Fitting a minibinder to a YwqK family antitoxin

The chemical problem at this site was to cover a surface on which aromatic rings lie among acidic and basic side chains. Rings offer nonpolar area to bury, but a charged group buried with them loses its water and needs a polar partner in return. The target was the YwqK family antitoxin of a toxin-antitoxin system from Ruminococcus albus, and the binder was a 63-residue miniprotein. All structures were computer models, and all effects on binding were predicted from their interfaces, with nothing measured.

Target sequence: MKPSEIDVLSKEYVIEHGTEFHGEEICWGGDYGDLVCSSEGVPFTGLLFELYRNGNLAYYSYYEKGRQHGLSIRFHVSGNIESCGVFAGGFPVGKSYEWYDSGKLKLIRDHYKNDYHYKYTEYDENEDIVRQGEA

Starting binder: EPIDLKDIPELEVEIEGKTVIARMLLASKYRIMEQEDGIDKLKAALSAEYGVAFSEVKIRPLR

Modelled complex:
């Protein structure tokens, strides 16, 4: 999977239609696992993002009732794509990918049980496999 | 596998005695929490970096 094959939302679209994560208004729920909530404890539904200090998009993720649900994209500080994966009910589903800042593939994870168990293949920047395994 | 603090973008650290506060992006918190013993690994990495045997690490948002 190459970065150019990902249909990535623009920074401008994400800022216009998403909610920026601020710990005072949208907080992460410690005692109930990984729920993302408002300060009043209402689980978040929508598109969530943060920016790096340089103004580049750091990530965006879709949430449903406080849990990741849908596409999740991370970016390197440069703005190049770092990772792409899909979640359902807070659990990763299917394959996820990570890239070096160069755009070369770094990691494929196959969440074959649609949970945090996965098979993986890790590459170096010469596109050679350096590790494979299961976790 | 130890956590490499250089892999946490924009990490901010505040030390309050034996407690260390690590401020980071939400996506970085998830990467840590997805790891087996990720909180303990973060505490170990911070303890090594600052030369303090921290008893507690708290993860907080940057903003």
């Amino acid at each position: 999977m190459k970065p150019s094959e990902i249909d990535v939302l623009s920074k401008e679209y994400v800022i216009e239609h998403g909610t920026e994560f601020h710990g005072e208004e949208i907080c992460w729920g410690g005692d109930y696992g990984d729920l993302v909530c408002s300060s009043e404890g209402v689980p978040f539904t929508g598109l969530l993002f943060e920016l790096y200090r340089n103004g580049n998009l750091a990530y965006y993720s879709y949430y449903e009732k406080g849990r990741q649900h849908g596409l999740s994209i991370r970016f390197h500080v440069s703005g190049n794509i770092e990772s792409c994966g899909v979640f359902a009910g807070g659990f990763p589903v299917g394959k996820s990918y990570e890239w070096y800042d160069s755009g070369k593939l770094k990691l494929i994870r196959d969440h074959y049980k649609n949970d945090y168990h996965y098979k993986y293949t890790e590459y170096d920047e010469n596109e050679d496999i350096v590790r494979q395994g299961e976790a | 596998e130890p956590i490499d603090l250089k892999d946490i973008p924009e990490l901010e650290v505040e030390i309050e005695g034996k407690t260390v506060i690590a401020r980071m992006l939400l996506a970085s918190k998830y990467r840590i929490m997805e790891q087996e013993d990720g909180i303990d690994k973060l505490k170990a990495a911070l303890s090594a970096e600052y030369g303090v045997a921290f008893s507690e690490v708290k993860i907080r948002p940057l903003r």

In the starting model, the binder's first helix lay against target F21, W28, Y59 and R74, its third strand reached F21, G23 and W28, and its loops met Y52 and R53. Each step applied one or more replacements to the baseline, meaning the best design up to that point.

The first step, Y30N+P61W, sent computed binding sharply up and became the baseline. On the binder's first helix, N30 kept the tyrosine's hydrogen bond to target Y63 but gave up contact with Q68. On the third strand, proline had touched target F21, G23 and W28, whereas the broad tryptophan ring met F21, I26, G29 and D34. The binder shifted away from target W28, and its K29 paired with target D34. This step could not apportion the gain between the replacements.

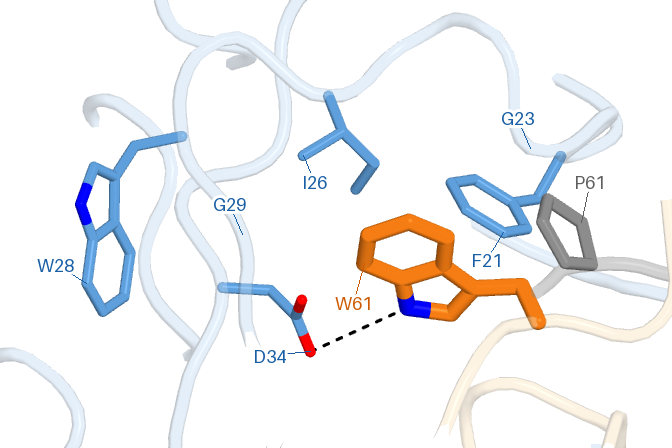
P61W near target F21, G23, I26, W28, G29 and D34, with the old side chain in gray, the new one in orange and target residues in blue. In every panel, a dashed line is a polar contact in that particular model; the discussion ignores those that don't recur across predictions.

With E34L+K43Y+R60Q, the modelled interaction got weaker. Binder L34, on the first helix, kept contact with target F87 and added P92. However, binder K43 on the second helix and R60 on the third strand had both formed salt bridges with target D31, and neither neutral successor held a steady contact. Losing those charge pairs plausibly outweighed the added nonpolar surface.

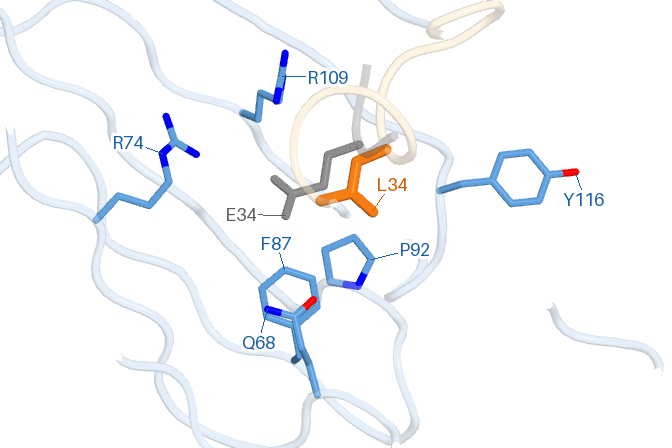
E34L among target F87, P92, R109 and Y116.

K58N raised computed binding and was carried forward. The lysine, on the binder's third strand, had only grazed target D31, and the asparagine made no lasting contact, so the local chemistry did not explain the gain. Elsewhere, binder E1 picked up target Y118 and Y120, and binder P2 met R131.

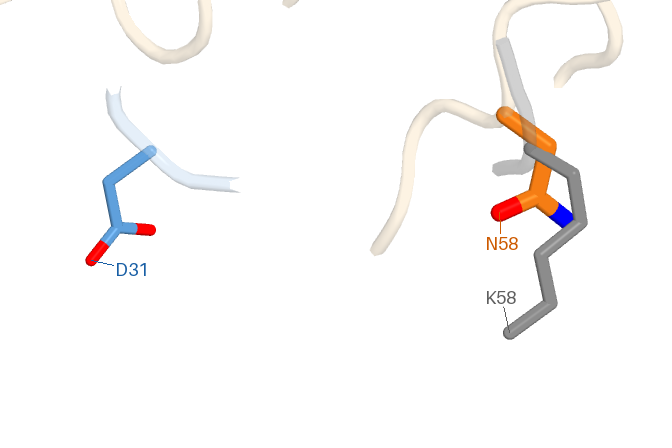
K58N beside target D31.

L25H+Q35M+N58K made the modelled interaction much weaker. Binder loop residue L25 had rested against target E50, Y52 and A58, while Q35, in another loop, had brushed R109 and Y118; N58K undid the previous replacement. The variant could not be placed reliably, leaving no new contacts to interpret.

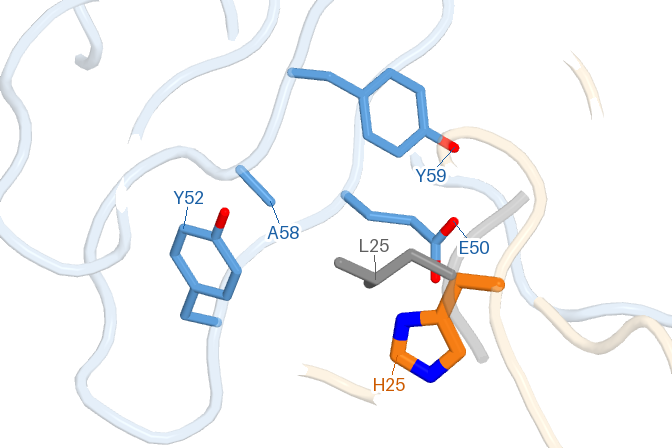
L25H near target E50, Y52, A58 and Y59, with the variant laid onto the earlier design's pose.

L25H+Q35M, this time with N58 retained, also lowered computed binding, though less severely. Histidine kept the leucine's neighbours and added a hydrogen bond to target E50, while methionine stayed as peripheral as glutamine had been. Binder E34 lost its salt bridge to target R109. The comparison with the preceding step again favored asparagine at binder position 58.

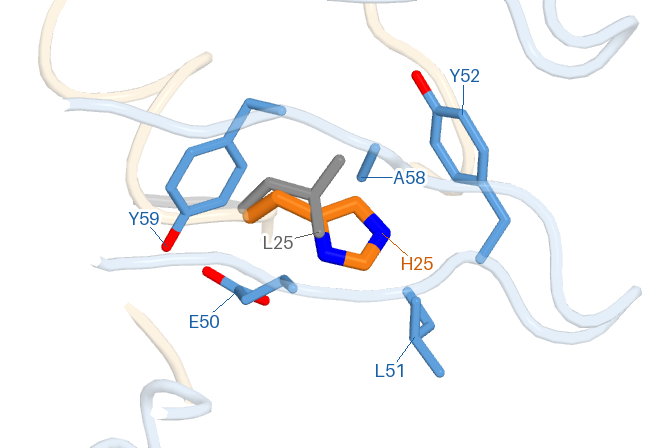
L25H beside target E50, Y52, A58 and Y59.

Computed binding fell steeply with E1M+N30Q. The binder's terminal glutamate had formed a salt bridge with target R109, hydrogen-bonded to Y118 and Y120, and lain against L107 and Y120. Methionine, lacking the carboxylate, only skimmed target E122 and R131. Binder Q30 still bonded to target Y63, but the pose moved, and either replacement could have been responsible.

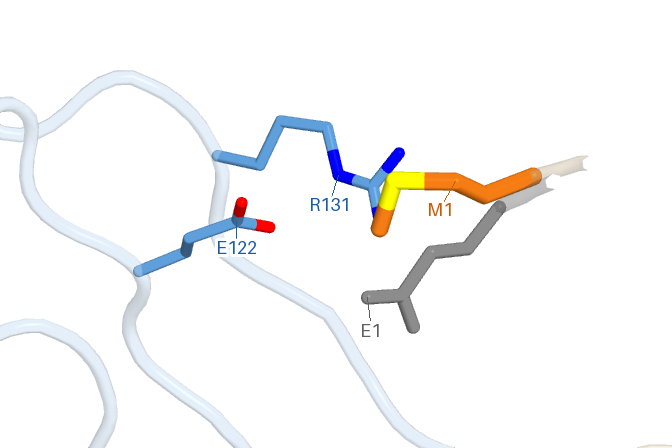
E1M near target E122 and R131, with the old binder laid onto the new pose.

L25P+N30H+W61P likewise left the modelled interaction far weaker. Of the leucine's target partners, binder P25 retained only Y52. Binder H30 bonded to target Y59 instead of Y63, and binder P61 lost the tryptophan's contact with target I26. Thinner packing and a redirected hydrogen bond were both plausible costs.

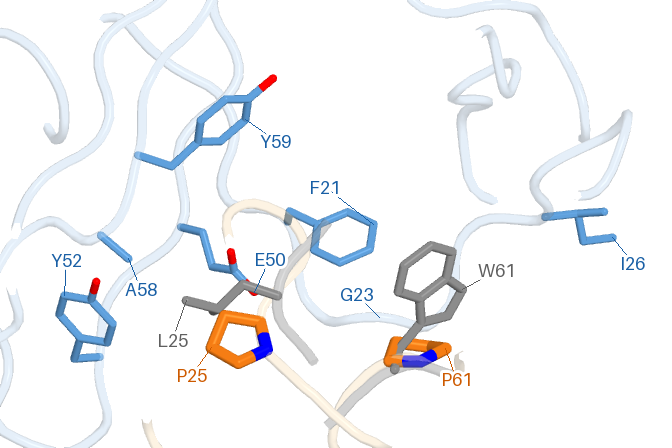
W61P and L25P with target F21, G23, I26, E50, Y52 and A58.

The conservative replacement R31K brought computed binding down. On the binder's first helix, arginine had lain against target R74 and E98, forming a salt bridge with E98 despite the nearby positive charges of R74 and R109. Lysine kept the bridge and the R74 contact but no longer packed against E98, and binder E1 lost its hold on target R109, Y118 and Y120. Arginine's flat guanidinium group may have fitted better than charge alone would suggest.

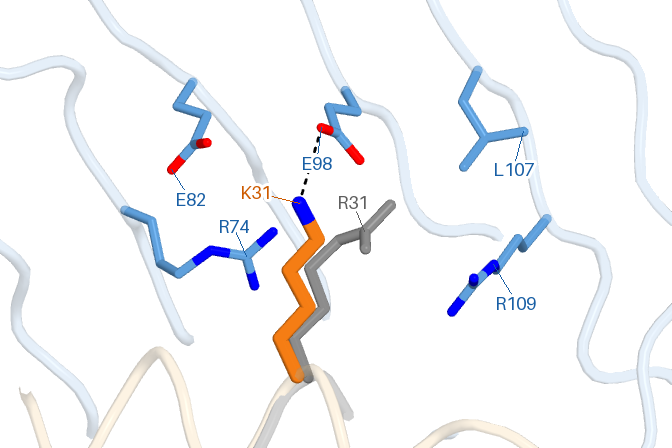
R31K among target R74, E98 and R109.

W61P by itself weakened the modelled interaction. The restored proline touched target F21, G23 and W28 but not I26, the pose shifted, and binder E1 again lost its partners R109, Y118 and Y120. This isolated a benefit of the tryptophan, probably from spanning the patch between target F21 and I26.

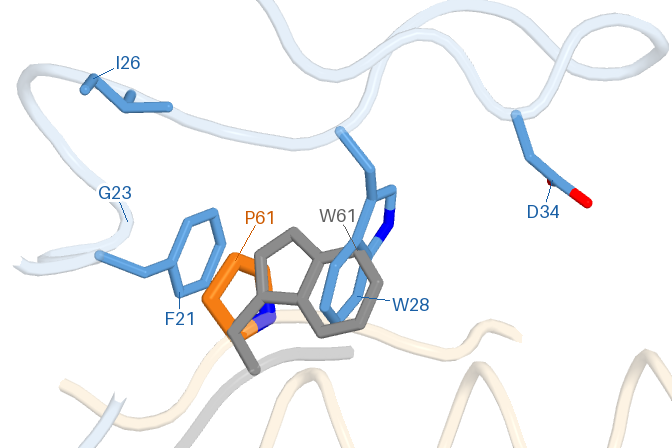
W61P near target F21, G23, I26 and W28.

Q35M alone produced a large drop in computed binding. Both side chains made only glancing contact with target R109 and Y118, which did little to explain the size of the effect. Elsewhere, binder R31 lost its bridge to target E98, and binder W61 lost contact with G23. Since L25H+Q35M had fared less badly, histidine appeared helpful alongside this methionine.

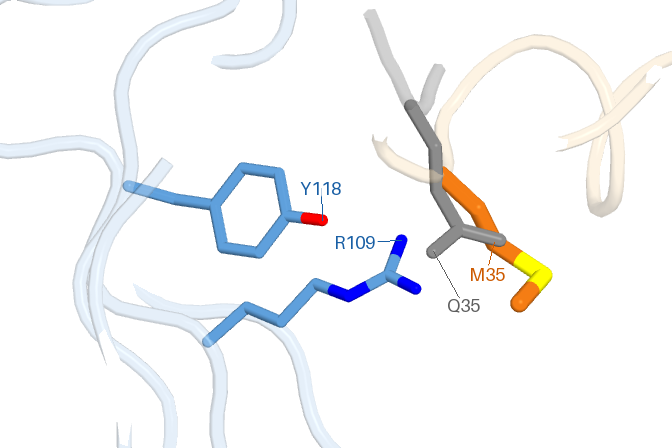
Q35M beside target R109 and Y118.

After E10P+L25F+L62I, the modelled interaction was much weaker, and no trustworthy pose emerged. Binder loop residue E10 had lain against target Y52 and R53, engaging both the charge and the backbone of R53; proline could not supply that salt bridge. Phenylalanine added bulk where binder L25 had met target E50, Y52 and A58, and binder L62 had been only marginally near R53. No single cause could be assigned.

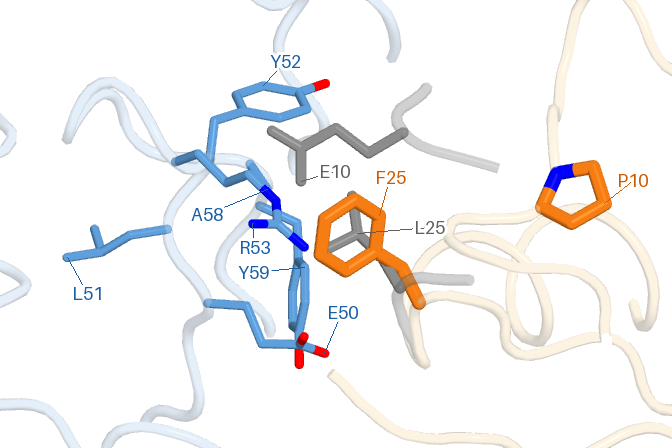
L25F and E10P near target E50, Y52, R53 and A58.

Computed binding went down with E1G+W61P. Glycine left the binder's terminus without steady target contacts, proline again met target W28 in place of I26, and the pose shifted. W61P had already been unfavorable alone, so the cost of removing the glutamate remained uncertain.

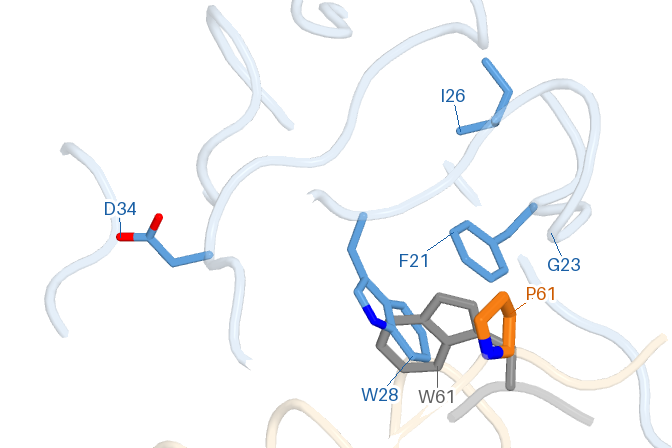
W61P with target F21, G23, I26 and W28.

E12N+A27K weakened the modelled interaction greatly, and the binder's position became uncertain. Binder E12, on the first strand, had formed a salt bridge with target R53, which a neutral amide could not reproduce. Binder A27, on the first helix, had sat against target Y59 and R74, where a long, positive lysine may have brought both crowding and repulsion.

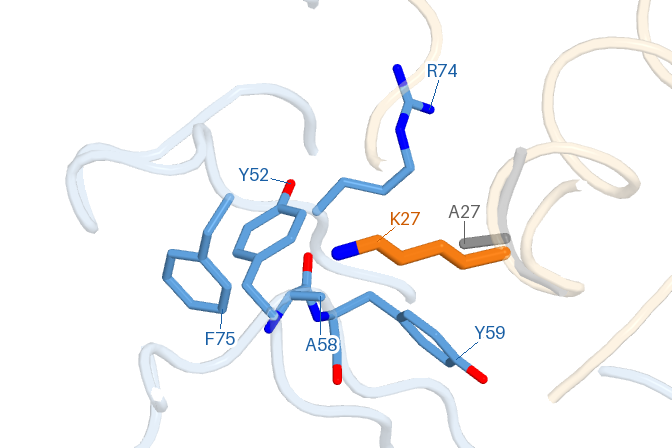
A27K near target Y59 and R74, with the variant laid onto the earlier design's pose.

For A27V+W61L, computed binding dropped a long way. Valine kept the alanine's target neighbours, Y59 and R74, while leucine reached F21 and I26 but not G23. Binder L25 also lost target A58. Branched valine may have sat poorly in the helix, or leucine may have covered too little surface; touching I26 was evidently not sufficient in this combination.

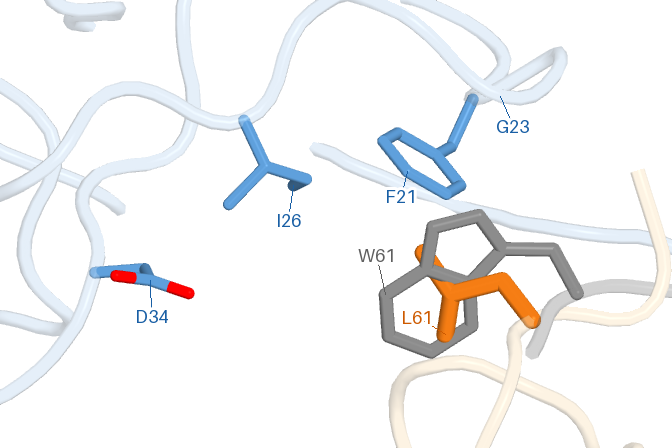
W61L beside target F21, G23 and I26.

The modelled interaction became far weaker with P9H+L25R+L26Q, which yielded no dependable placement. Binder loop residues P9 and L25 had both rested against target Y52, and L26, on the first helix, had touched F21 while its backbone bonded to E50. Making all these side chains polar probably removed useful hydrophobic packing.

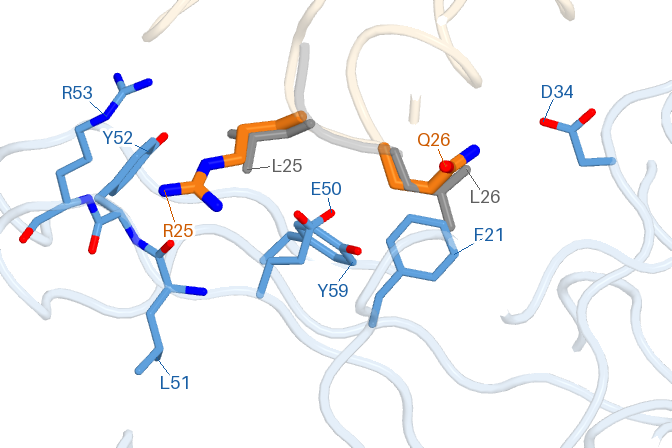
L26Q and L25R near target F21, E50 and Y52, with the variant laid onto the earlier design's pose.

E34N reduced computed binding. The binder's glutamate had lain along target F87 and Y116 and formed a salt bridge with R109, whereas the shorter, neutral asparagine only grazed F87. Reach and charge were lost together, and either might have mattered.

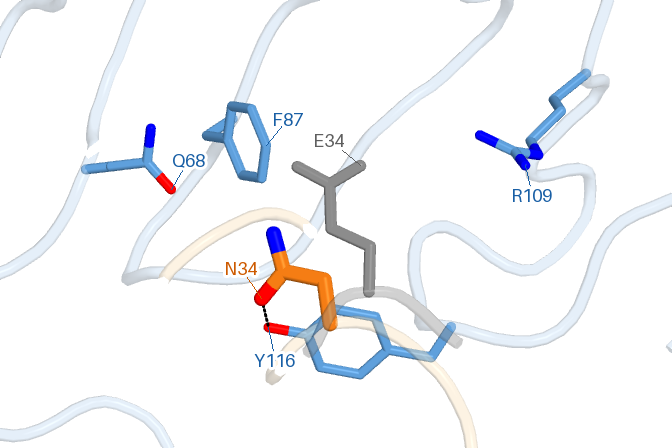
E34N near target F87, R109 and Y116.

N30Q on its own made the modelled interaction much weaker. With an extra methylene, the binder's amide bonded to target Q68 instead of Y63, and binder E1 lost target R109, Y118 and Y120. Yet Q30 had kept the Y63 bond in E1M+N30Q, which also fared badly. The likelier common problem was that the longer side chain disturbed how the binder was seated.

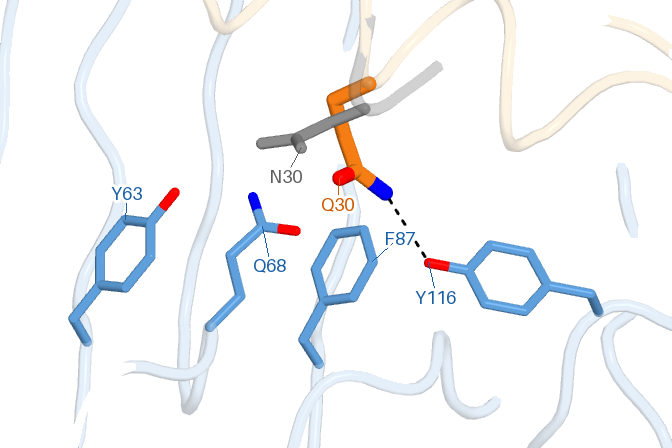
N30Q among target Y63, Q68, F87 and Y116.

With L25H+Q35M+D37N, computed binding went up, and the variant became the baseline. Binder H25 again added a hydrogen bond to target E50 while keeping its packing, and M35 stayed peripheral. Salt bridges from binder R31 to target E98 and from binder E34 to R109 were lost. Because L25H+Q35M had been unfavorable, D37N made the difference in this background, although neither side chain at that binder loop position held a target contact. Removing a negative charge may have helped indirectly, but the contacts gave no explanation.

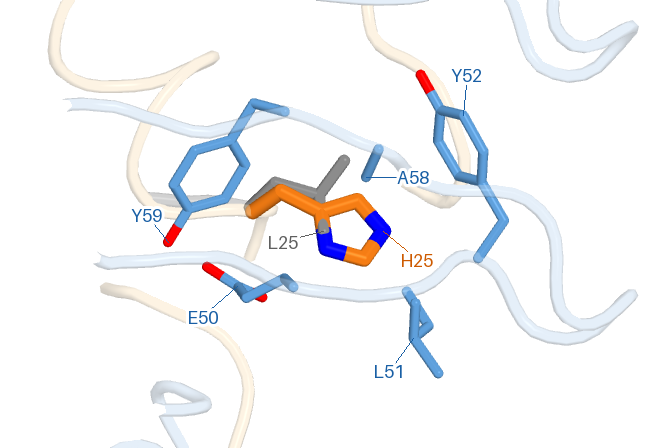
L25H with target E50, Y52, A58 and Y59.

That design, carrying L25H+Y30N+Q35M+D37N+K58N+P61W, was the best overall, with a confidently modelled interface and computed binding far above that of the start.

Final binder: EPIDLKDIPELEVEIEGKTVIARMHLASKNRIMEMENGIDKLKAALSAEYGVAFSEVNIRWLR

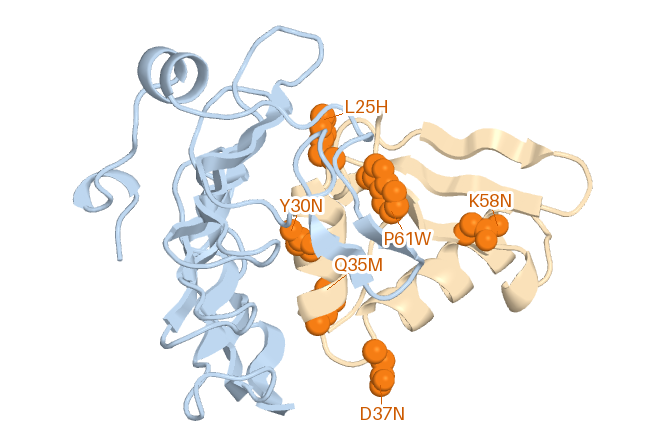
The final complex, with the target in pale blue, the binder in pale orange and side chains that differ from the start as orange spheres.

The predictions favored a broad aromatic ring at binder position 61, over target F21, G23 and I26, and a short amide at 30, bonded to target Y63. They preferred arginine to lysine at binder 31, beside target R74, and glutamate to asparagine at 34, along target F87 and Y116. Histidine at binder 25 combined packing with a bond to target E50, but improved on the baseline only together with M35 and N37. Asparagine was favored at 58, and at 37 in that combination, without direct contact.

Evidence from combined replacements, and therefore less certain, favored a small alanine at binder 27 and nonpolar side chains at 9 and 26. It also supported complementary charges around the interface: binder E1 toward target R109, binder E10 and E12 toward target R53, and binder K43 and R60 toward target D31. The models argued against shrinking binder position 61, lengthening 30, introducing M35 alone, or removing those charged and nonpolar partners.